# Editing a nanobody against a Rhodobacterales antibiotic biosynthesis monooxygenase

The target is an antibiotic biosynthesis monooxygenase from Rhodobacterales: MYVVTVSLTAVAGRAAELRAVLAENAARSVADEPGCRRFDVCETEGAPGRFFLYELYDDRAAFDSHLATPHYAVFRDRSAALVQDKEVQTHVLDPR

The starting nanobody, numbered sequentially rather than by an antibody scheme: DVQLVESGGGLVQAGGSLRVSCAASGRIFSDYTMGWFRQAPGKEREFVAAITLLFGDTYYADSVKGRFTISRDSAKNTVYLQMNSLKPEDTAVYYCAAGPYLPGPDAIRPEEYDYWGQGTQVTVSS

Backbone model:
């Protein structure tokens, strides 16, 4: 399985907006993408506006498909002004 | 939010080589795609090459395959286009562009890119 981790920092004063668009994208991803197995949105305790995403896909192709979805396009457009910083990493899940 | 500055353009003789650079600053995220487009006078802007920042995947227009190489230096937030075996028809303003993750077919469409540089002139004399 294929894991994507994302660290995001919201623009000052925009954390609640970013939370809402992240939650919608996460819900749509799990509901509408057969290749998306898990999409967790975490808020860093004690650090308002800092988020961590754990995303689990069947494979790299399923992640590529996620990036081509209409709900990802909506998320991209709505989050463009809300994100101060973003780091994306990819991993292969140890099969257990 | 993202600024792109091209450099390295100039005049070169046919058969020669030139390397153009695109320095990116601001909110360039690790899942972006960066591309090169070009526009000759009186023609539409056309795709040249693209590289995805997350995977390093590269895409080329057929007209430049084997002659041009796109690469990046992640430490400097800089993308390069090495242009070899230049022809007079390569004469154009070369634009750097940046946008979201764009696999293959999406990377050739200029409307998918959110940020554009000012362009750098490349002139290939016969």
């Amino acid at each position: 399985m294929y894991v994507v981790t994302v660290s995001l920092t919201a623009v000052a004063g925009r954390a609640a907006e970013l939370r809402a668009v992240l939650a919608e994208n996460a819900a749509r991803s799990v509901a509408d993408e057969p290749g998306c197995r898990r999409f967790d949105v975490c808020e860093t305790e004690g650090a308002p506006g800092r988020f961590f995403l754990y995303e689990l896909y069947d494979d790299r192709a399923a992640f590529d498909s996620h990036l081509a979805t209409p709900h990802y396009a909506v998320f991209r457009d709505r989050s463009a002004a809300l994100v101060q910083d973003k780091e994306v990493q990819t991993h292969v899940l140890d099969p257990r | 939010d993202v600024q792109l500055v091209e450099s390295g353009g100039g005049l070169v003789q046919a058969g020669g080589s030139l390397r153009v650079s695109c320095a990116a600053s601001g909110r360039i995220f690790s899942d972006y795609t960066m591309g090169w487009f070009r526009q000759a006078p009186g023609k539409e802007r056309e795709f040249v090459a693209a590289i995805t920042l997350l995977f390093g995947d590269t895409y080329y227009a057929d007209s430049v395959k084997g002659r041009f190489t796109i690469s990046r230096d992640s430490a400097k937030n800089t993308v390069y286009l090495q242009m070899n075996s230049l022809k007079p028809e390569d004469t154009a303003v070369y634009y750097c562009a940046a946008g979201p993750y764009l696999p293959g077919p999406d990377a050739i469409r200029p409307e998918e890119y959110d940020y554009w540089g000012q362009g750098t002139q490349v002139t290939v004399s016969s």

All structures, and all judgments of whether an edit strengthens, weakens or preserves binding, are computed rather than measured.

## 1. S30→K and F55→I

The first variant combines the binder edits S30→K in CDR1 and F55→I in CDR2, and predicted affinity decreases. A small hydroxyl side chain becomes long and cationic, and an aromatic ring becomes a branched aliphatic group. Neither design has a reliably modelled pose to explain the loss. The starting design remains the baseline, the best design so far.

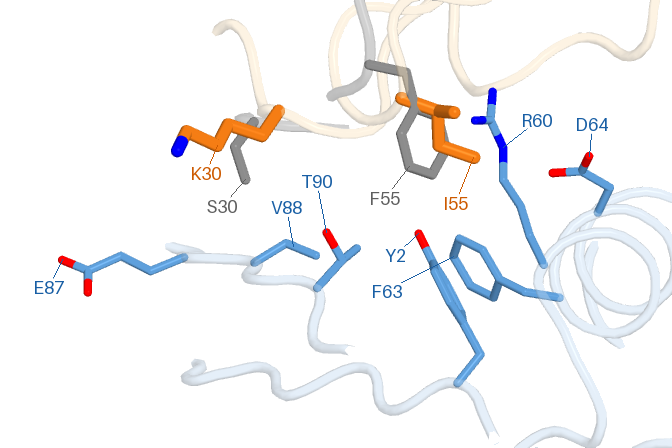
Binder edits F55→I and S30→K (old side chains gray, new ones orange), with target residues including R60, F63, E87 and V88 in blue. These views use one predicted model apiece and draw its polar contacts as dashes; the text goes by what most predictions agree on, which may be fewer bonds.

## 2. S30→P

With S30→P, predicted binding is essentially unchanged. Proline removes the hydroxyl and restricts the CDR1 backbone, but the binder's placement stays uncertain, and serine is kept.

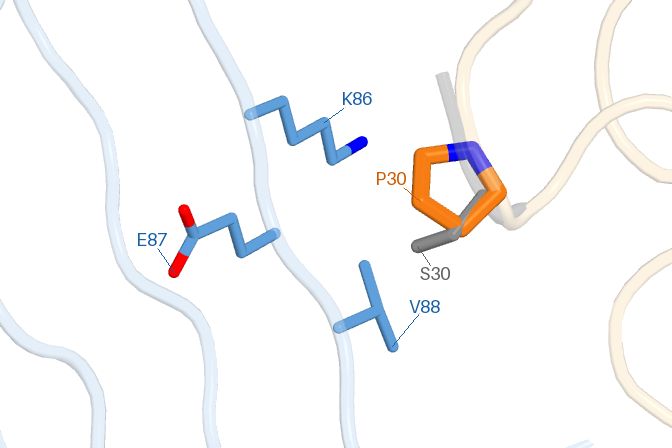
S30→P with target K86, E87 and V88.

## 3. R27→Y and F55→L

Pairing R27→Y in CDR1 with F55→L leaves predicted affinity about the same. One edit trades a positive charge for a phenol, and the other shrinks a hydrophobic side chain. No dependable pose emerges, and neither edit is kept.

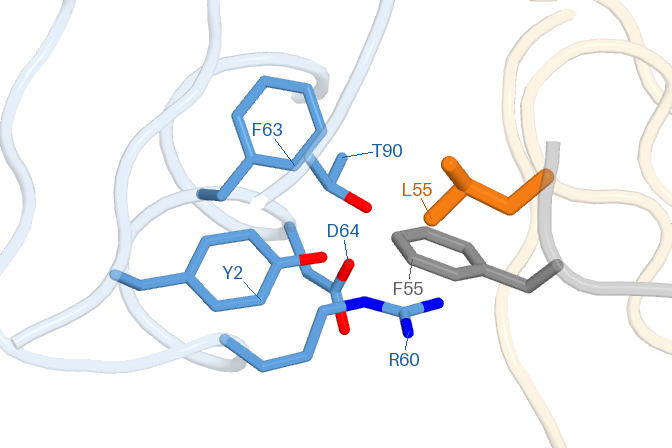
F55→L with target Y2, R60, F63, D64 and T90.

## 4. S30→A and L54→Y

The variant with S30→A and the CDR2 edit L54→Y underperforms in silico. Either the lost hydroxyl at 30 or the added bulk at 54 could be responsible, but the complex is too uncertain to tell.

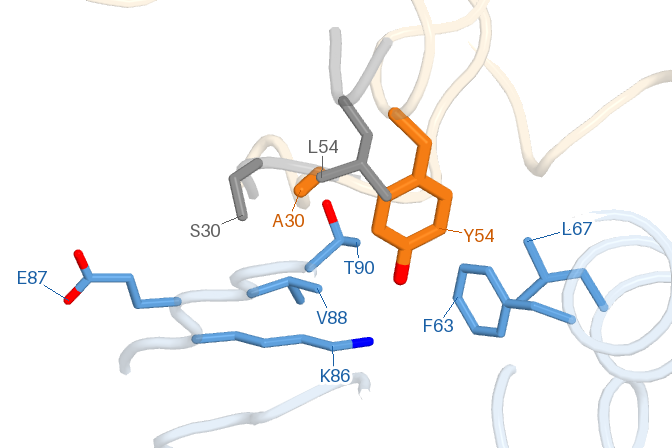
L54→Y and S30→A with target F63, L67, V88 and T90.

## 5. Y101→F

Y101→F, in CDR3, makes little difference to predicted binding. The phenylalanine rests against target L67, a suitable nonpolar partner for its ring. The baseline offers no reliable contacts for comparison, and tyrosine stays.

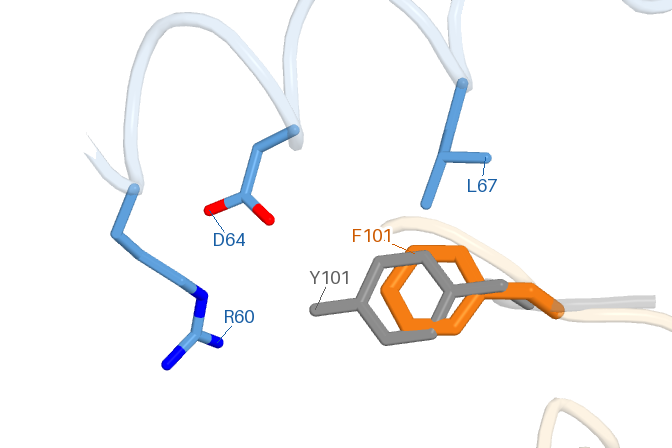
Y101→F with target R60, D64 and L67.

## 6. S30→R and D57→T

S30→R with D57→T gives a predicted loss. Both make the binder more positive, adding a cation to CDR1 and removing an anion from CDR2. Without a trustworthy pose, a role for charge is only conjecture.

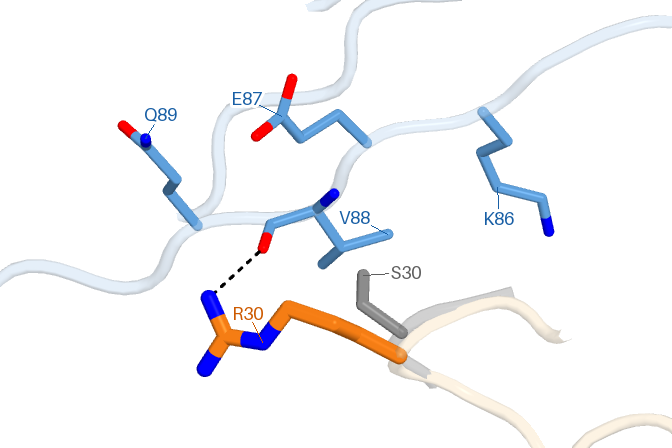
S30→R with target K86, E87, V88 and Q89.

## 7. F29→I and F55→D

After F29→I in CDR1 and F55→D, predicted binding is reduced. Each loop gives up an aromatic ring, and position 55 gains a charge that would be costly to bury. The pose is too doubtful to show which matters.

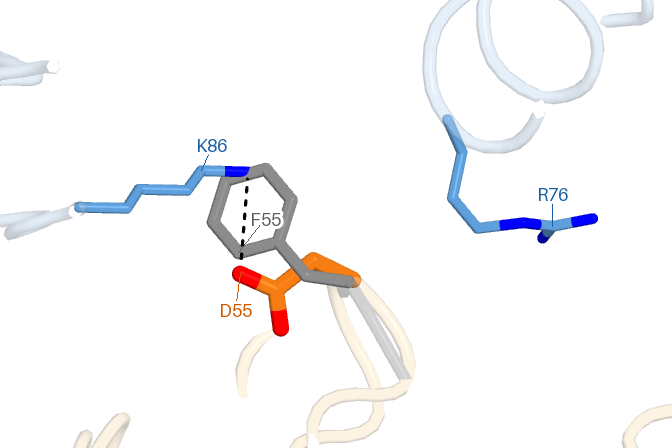
F55→D, with the old binder laid onto the new pose, and target R76 and K86.

## 8. L54→G and D57→A

Combining L54→G and D57→A lowers predicted affinity. CDR2 loses a hydrophobic side chain and a carboxylate, and glycine may loosen the loop, though no reliable contacts support a particular explanation.

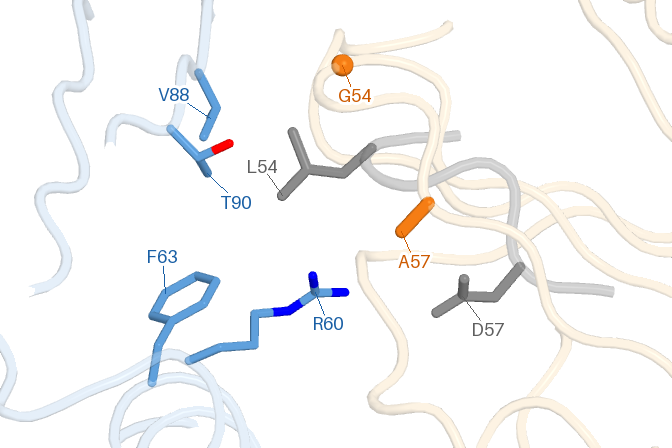
L54→G and D57→A with target R60, F63, V88 and T90.

## 9. F55→Y

F55→Y roughly matches the baseline in silico. It keeps the ring and adds a hydroxyl, leaves the binding mode unresolved, and is not adopted.

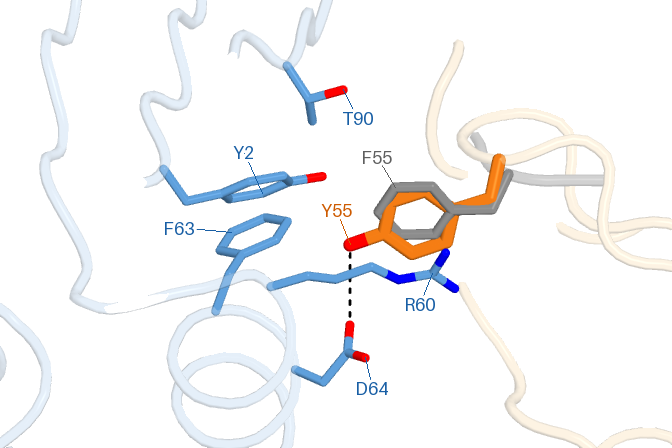
F55→Y with target Y2, R60, F63, D64 and T90.

## 10. R27→L and S30→K

R27→L with S30→K brings a predicted loss. The pair moves a positive charge along CDR1, again without a settled pose. Every variant with a cation at 30 has lowered predicted affinity, but always alongside another edit. The starting design is still the baseline.

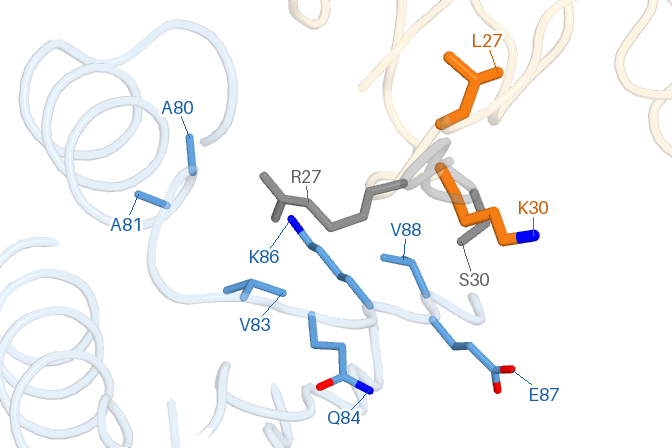
S30→K and R27→L with target V83, Q84, K86, E87 and V88.

## 11. S30→N

S30→N produces a large predicted gain and becomes the baseline. The complex is now modelled with confidence: binder N30 lies against target E87 and V88 and hydrogen-bonds to the V88 backbone.

These target residues belong to a strand. Asparagine reaches farther than serine, and its amide can both donate and accept hydrogen bonds, which plausibly lets it fasten CDR1 to that strand.

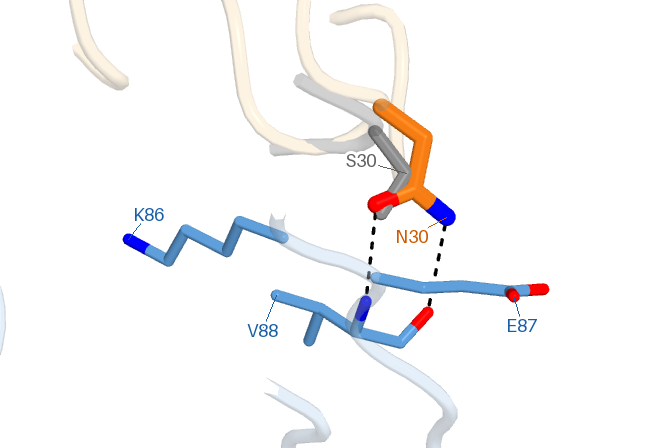
S30→N with target K86, E87 and V88.

## 12. N30→S and F55→I

With N30→S and F55→I, predicted affinity decreases sharply, and the pose becomes uncertain again. The variant lacks both the amide that bonded to target V88 and the ring that met target Y2, R60, F63 and T90. Variant 11 suggests that the return to serine could account for much of the loss.

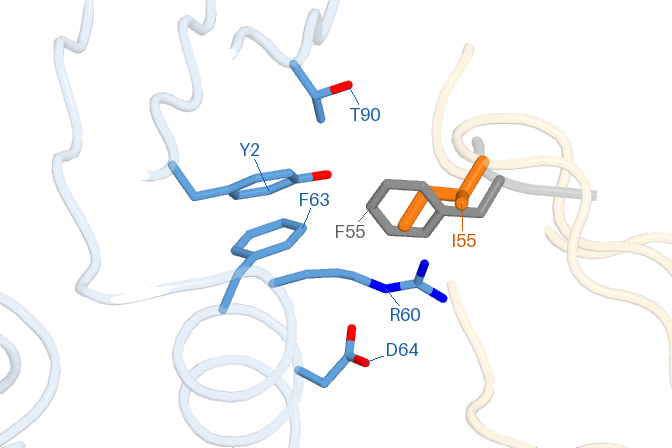
F55→I with target Y2, R60, F63, D64 and T90.

## 13. F29→S and F55→Y

The combination of F29→S and F55→Y underperforms in silico. Binder F29 spreads across target V83, Q84, D85 and K86, whereas serine only grazes K86. Binder R27 also loses its hydrogen bond to the target V83 backbone.

In CDR2, Y55 keeps target R60 and F63, gives up Y2 and T90, and hydrogen-bonds to D64, while binder L54 picks up T90. Since F55→Y alone was neutral in the starting design, the missing ring at 29 is the likelier cause.

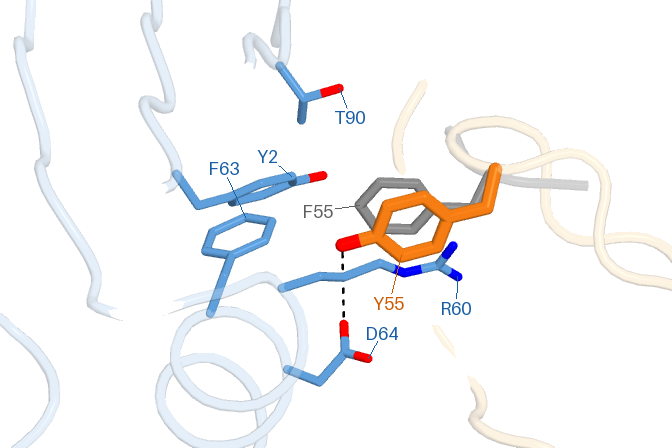
F55→Y with target Y2, R60, F63, D64 and T90.

## 14. F29→Y and Y101→M

F29→Y with Y101→M leaves predicted binding about level, so the baseline stands. Binder Y29 still covers target D85 and K86, and it hydrogen-bonds to the backbone of V83 and Q84. Binder M101 keeps the contact with target L67 but lacks tyrosine's hydrogen bond to target D64, and binder F55 parts from target Y2. Both edits may be tolerated, or their effects may cancel.

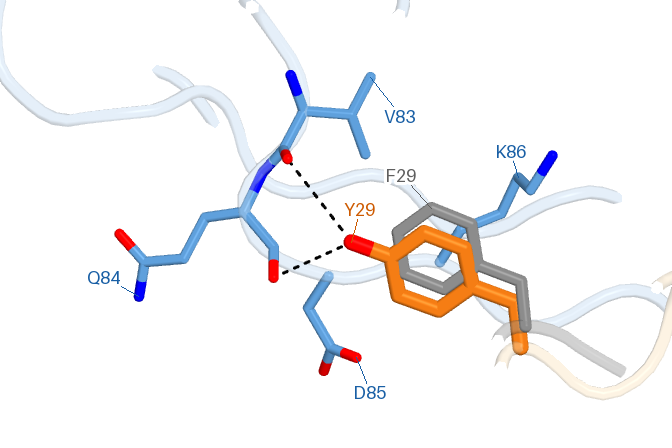
F29→Y with target V83, Q84, D85 and K86.

## 15. R27→Y and N30→D

R27→Y together with N30→D causes a large predicted loss. The edits replace side chains that hydrogen-bond to the target backbone, R27 at V83 and N30 at V88, and the binder can no longer be placed reliably. Disturbing both at once may release CDR1 from the strand.

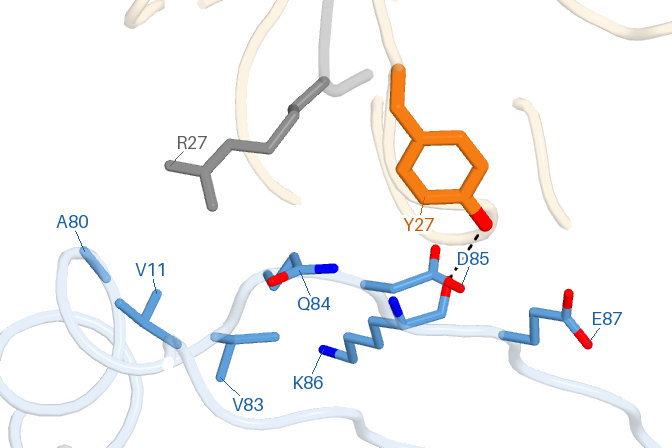
R27→Y with target V83, Q84, D85 and K86.

## 16. N30→D

With N30→D alone, predicted binding is reduced, though less than with the preceding pair. Aspartate keeps a hydrogen bond to the target V88 backbone but loses the packing against E87 and V88. It is nearly the same shape as asparagine, so the likely problem is a negative charge near target E87, or the missing amide donor. N30 stays.

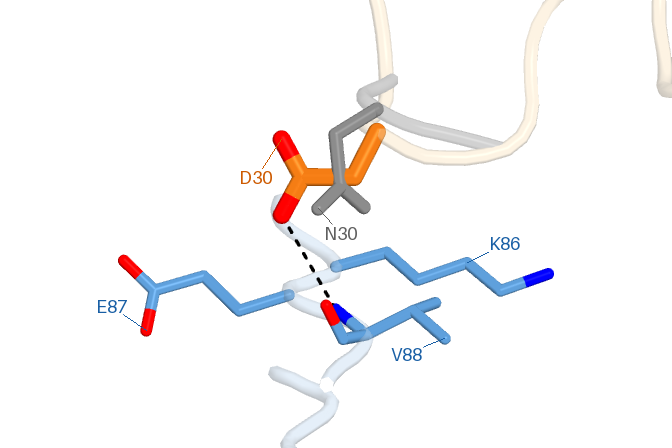
N30→D with target K86, E87 and V88.

## 17. F55→L and A107→L

The variant with F55→L and the CDR3 edit A107→L outperforms the baseline in silico, and both edits carry forward. Binder L55 touches only target R60, where phenylalanine also reached Y2, F63 and T90, and binder L54 takes over the contact with T90. The hydrogen bonds from binder R27 to target V83 and from binder Y101 to target D64 disappear.

Position 107 makes no consistent target contact before or after. The contacts do not explain the gain, and this variant cannot assign it to either edit.

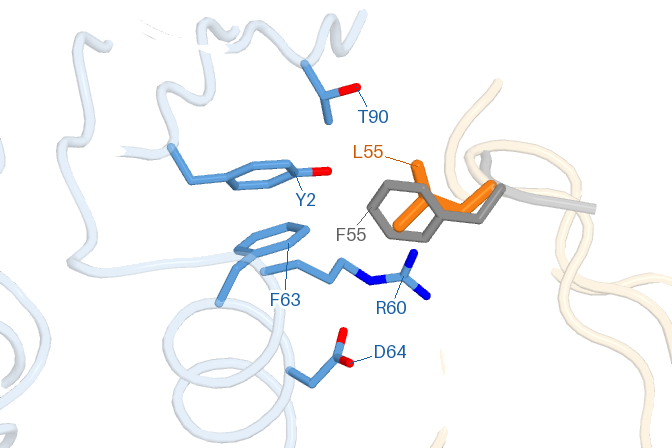
F55→L with target Y2, R60, F63, D64 and T90.

## 18. T52→N and L102→V

With T52→N in CDR2 and L102→V in CDR3, predicted affinity increases, making this the baseline. Binder L102 only brushes the target's helical residue R76, whereas valine settles against it, perhaps because its compact shape fits better beside the arginine's aliphatic stem. Neither residue at 52 steadily touches the target, but an effect on loop shape is possible, so the credit belongs to the pair.

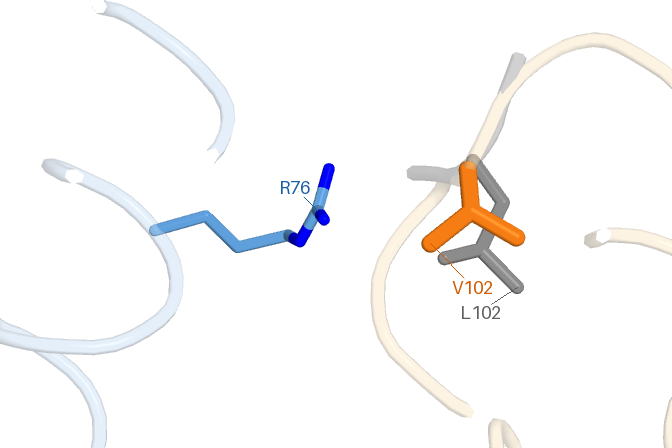
L102→V with target R76.

## 19. L55→F

L55→F gives a predicted loss, and leucine is retained. In this baseline, L55 contacts target R60 and F63; phenylalanine keeps both and adds T90. Elsewhere, binder P103 meets target L67, binder E112 forms a salt bridge with target R76, and binder D57 is no longer close to the like charge of target D64.

These changes look favorable and so do not explain the result. The single edit does show that the predictions prefer leucine in this background.

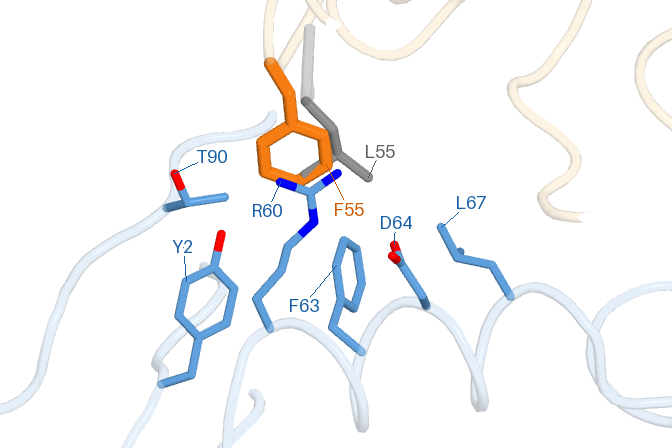
L55→F with target R60, F63, D64, L67 and T90.

## The final design and what the target wants

The best design is variant 18, which carries S30→N, T52→N, F55→L, L102→V and A107→L and far outperforms the start in silico: DVQLVESGGGLVQAGGSLRVSCAASGRIFNDYTMGWFRQAPGKEREFVAAINLLLGDTYYADSVKGRFTISRDSAKNTVYLQMNSLKPEDTAVYYCAAGPYVPGPDLIRPEEYDYWGQGTQVTVSS

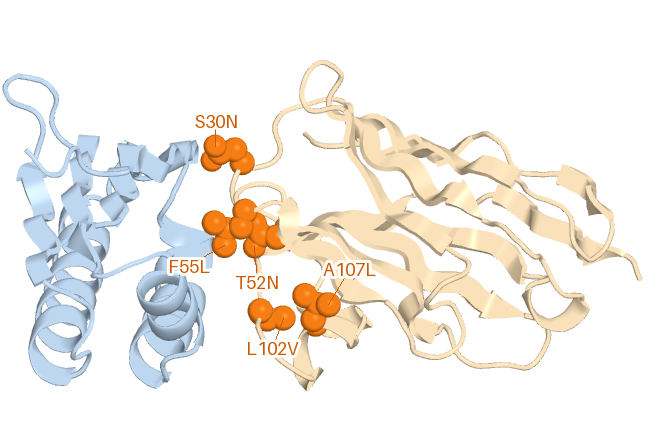
The final complex, with the target pale blue, the binder pale orange and side chains that differ from the start as orange spheres.

The predictions favor a CDR1 that follows the target from V83 to V88. The clearest preference is for asparagine at binder position 30, a neutral amide that hydrogen-bonds to target E87 and the V88 backbone in the confidently modelled final complex. An aromatic ring appears useful at 29. Binder R27 and D31 form salt bridges with target D85 and K86, respectively, though neither was tested alone.

In CDR2, the predictions favor leucine at 55, against target R60 and F63, beside binder L54, which covers target F63, V88 and T90. Binder D57 pairs with target R60, although it lies near the like-charged D64.

CDR3 meets the target's helices. Binder position 101 reaches target L67 as tyrosine, phenylalanine or methionine, suggesting that a sizeable nonpolar surface is enough. The compact binder residues P100 and V102 rest on target R76, and binder P103 rests on target A68. Any contribution from binder N52 or L107 appears indirect.

The predictions disfavor serine or aspartate in place of N30 and a return to phenylalanine at 55. Evidence from paired edits also cautions against a cation at 30, removing the ring at 29, and replacing L54 or D57. Additional contacts alone do not guarantee a predicted gain.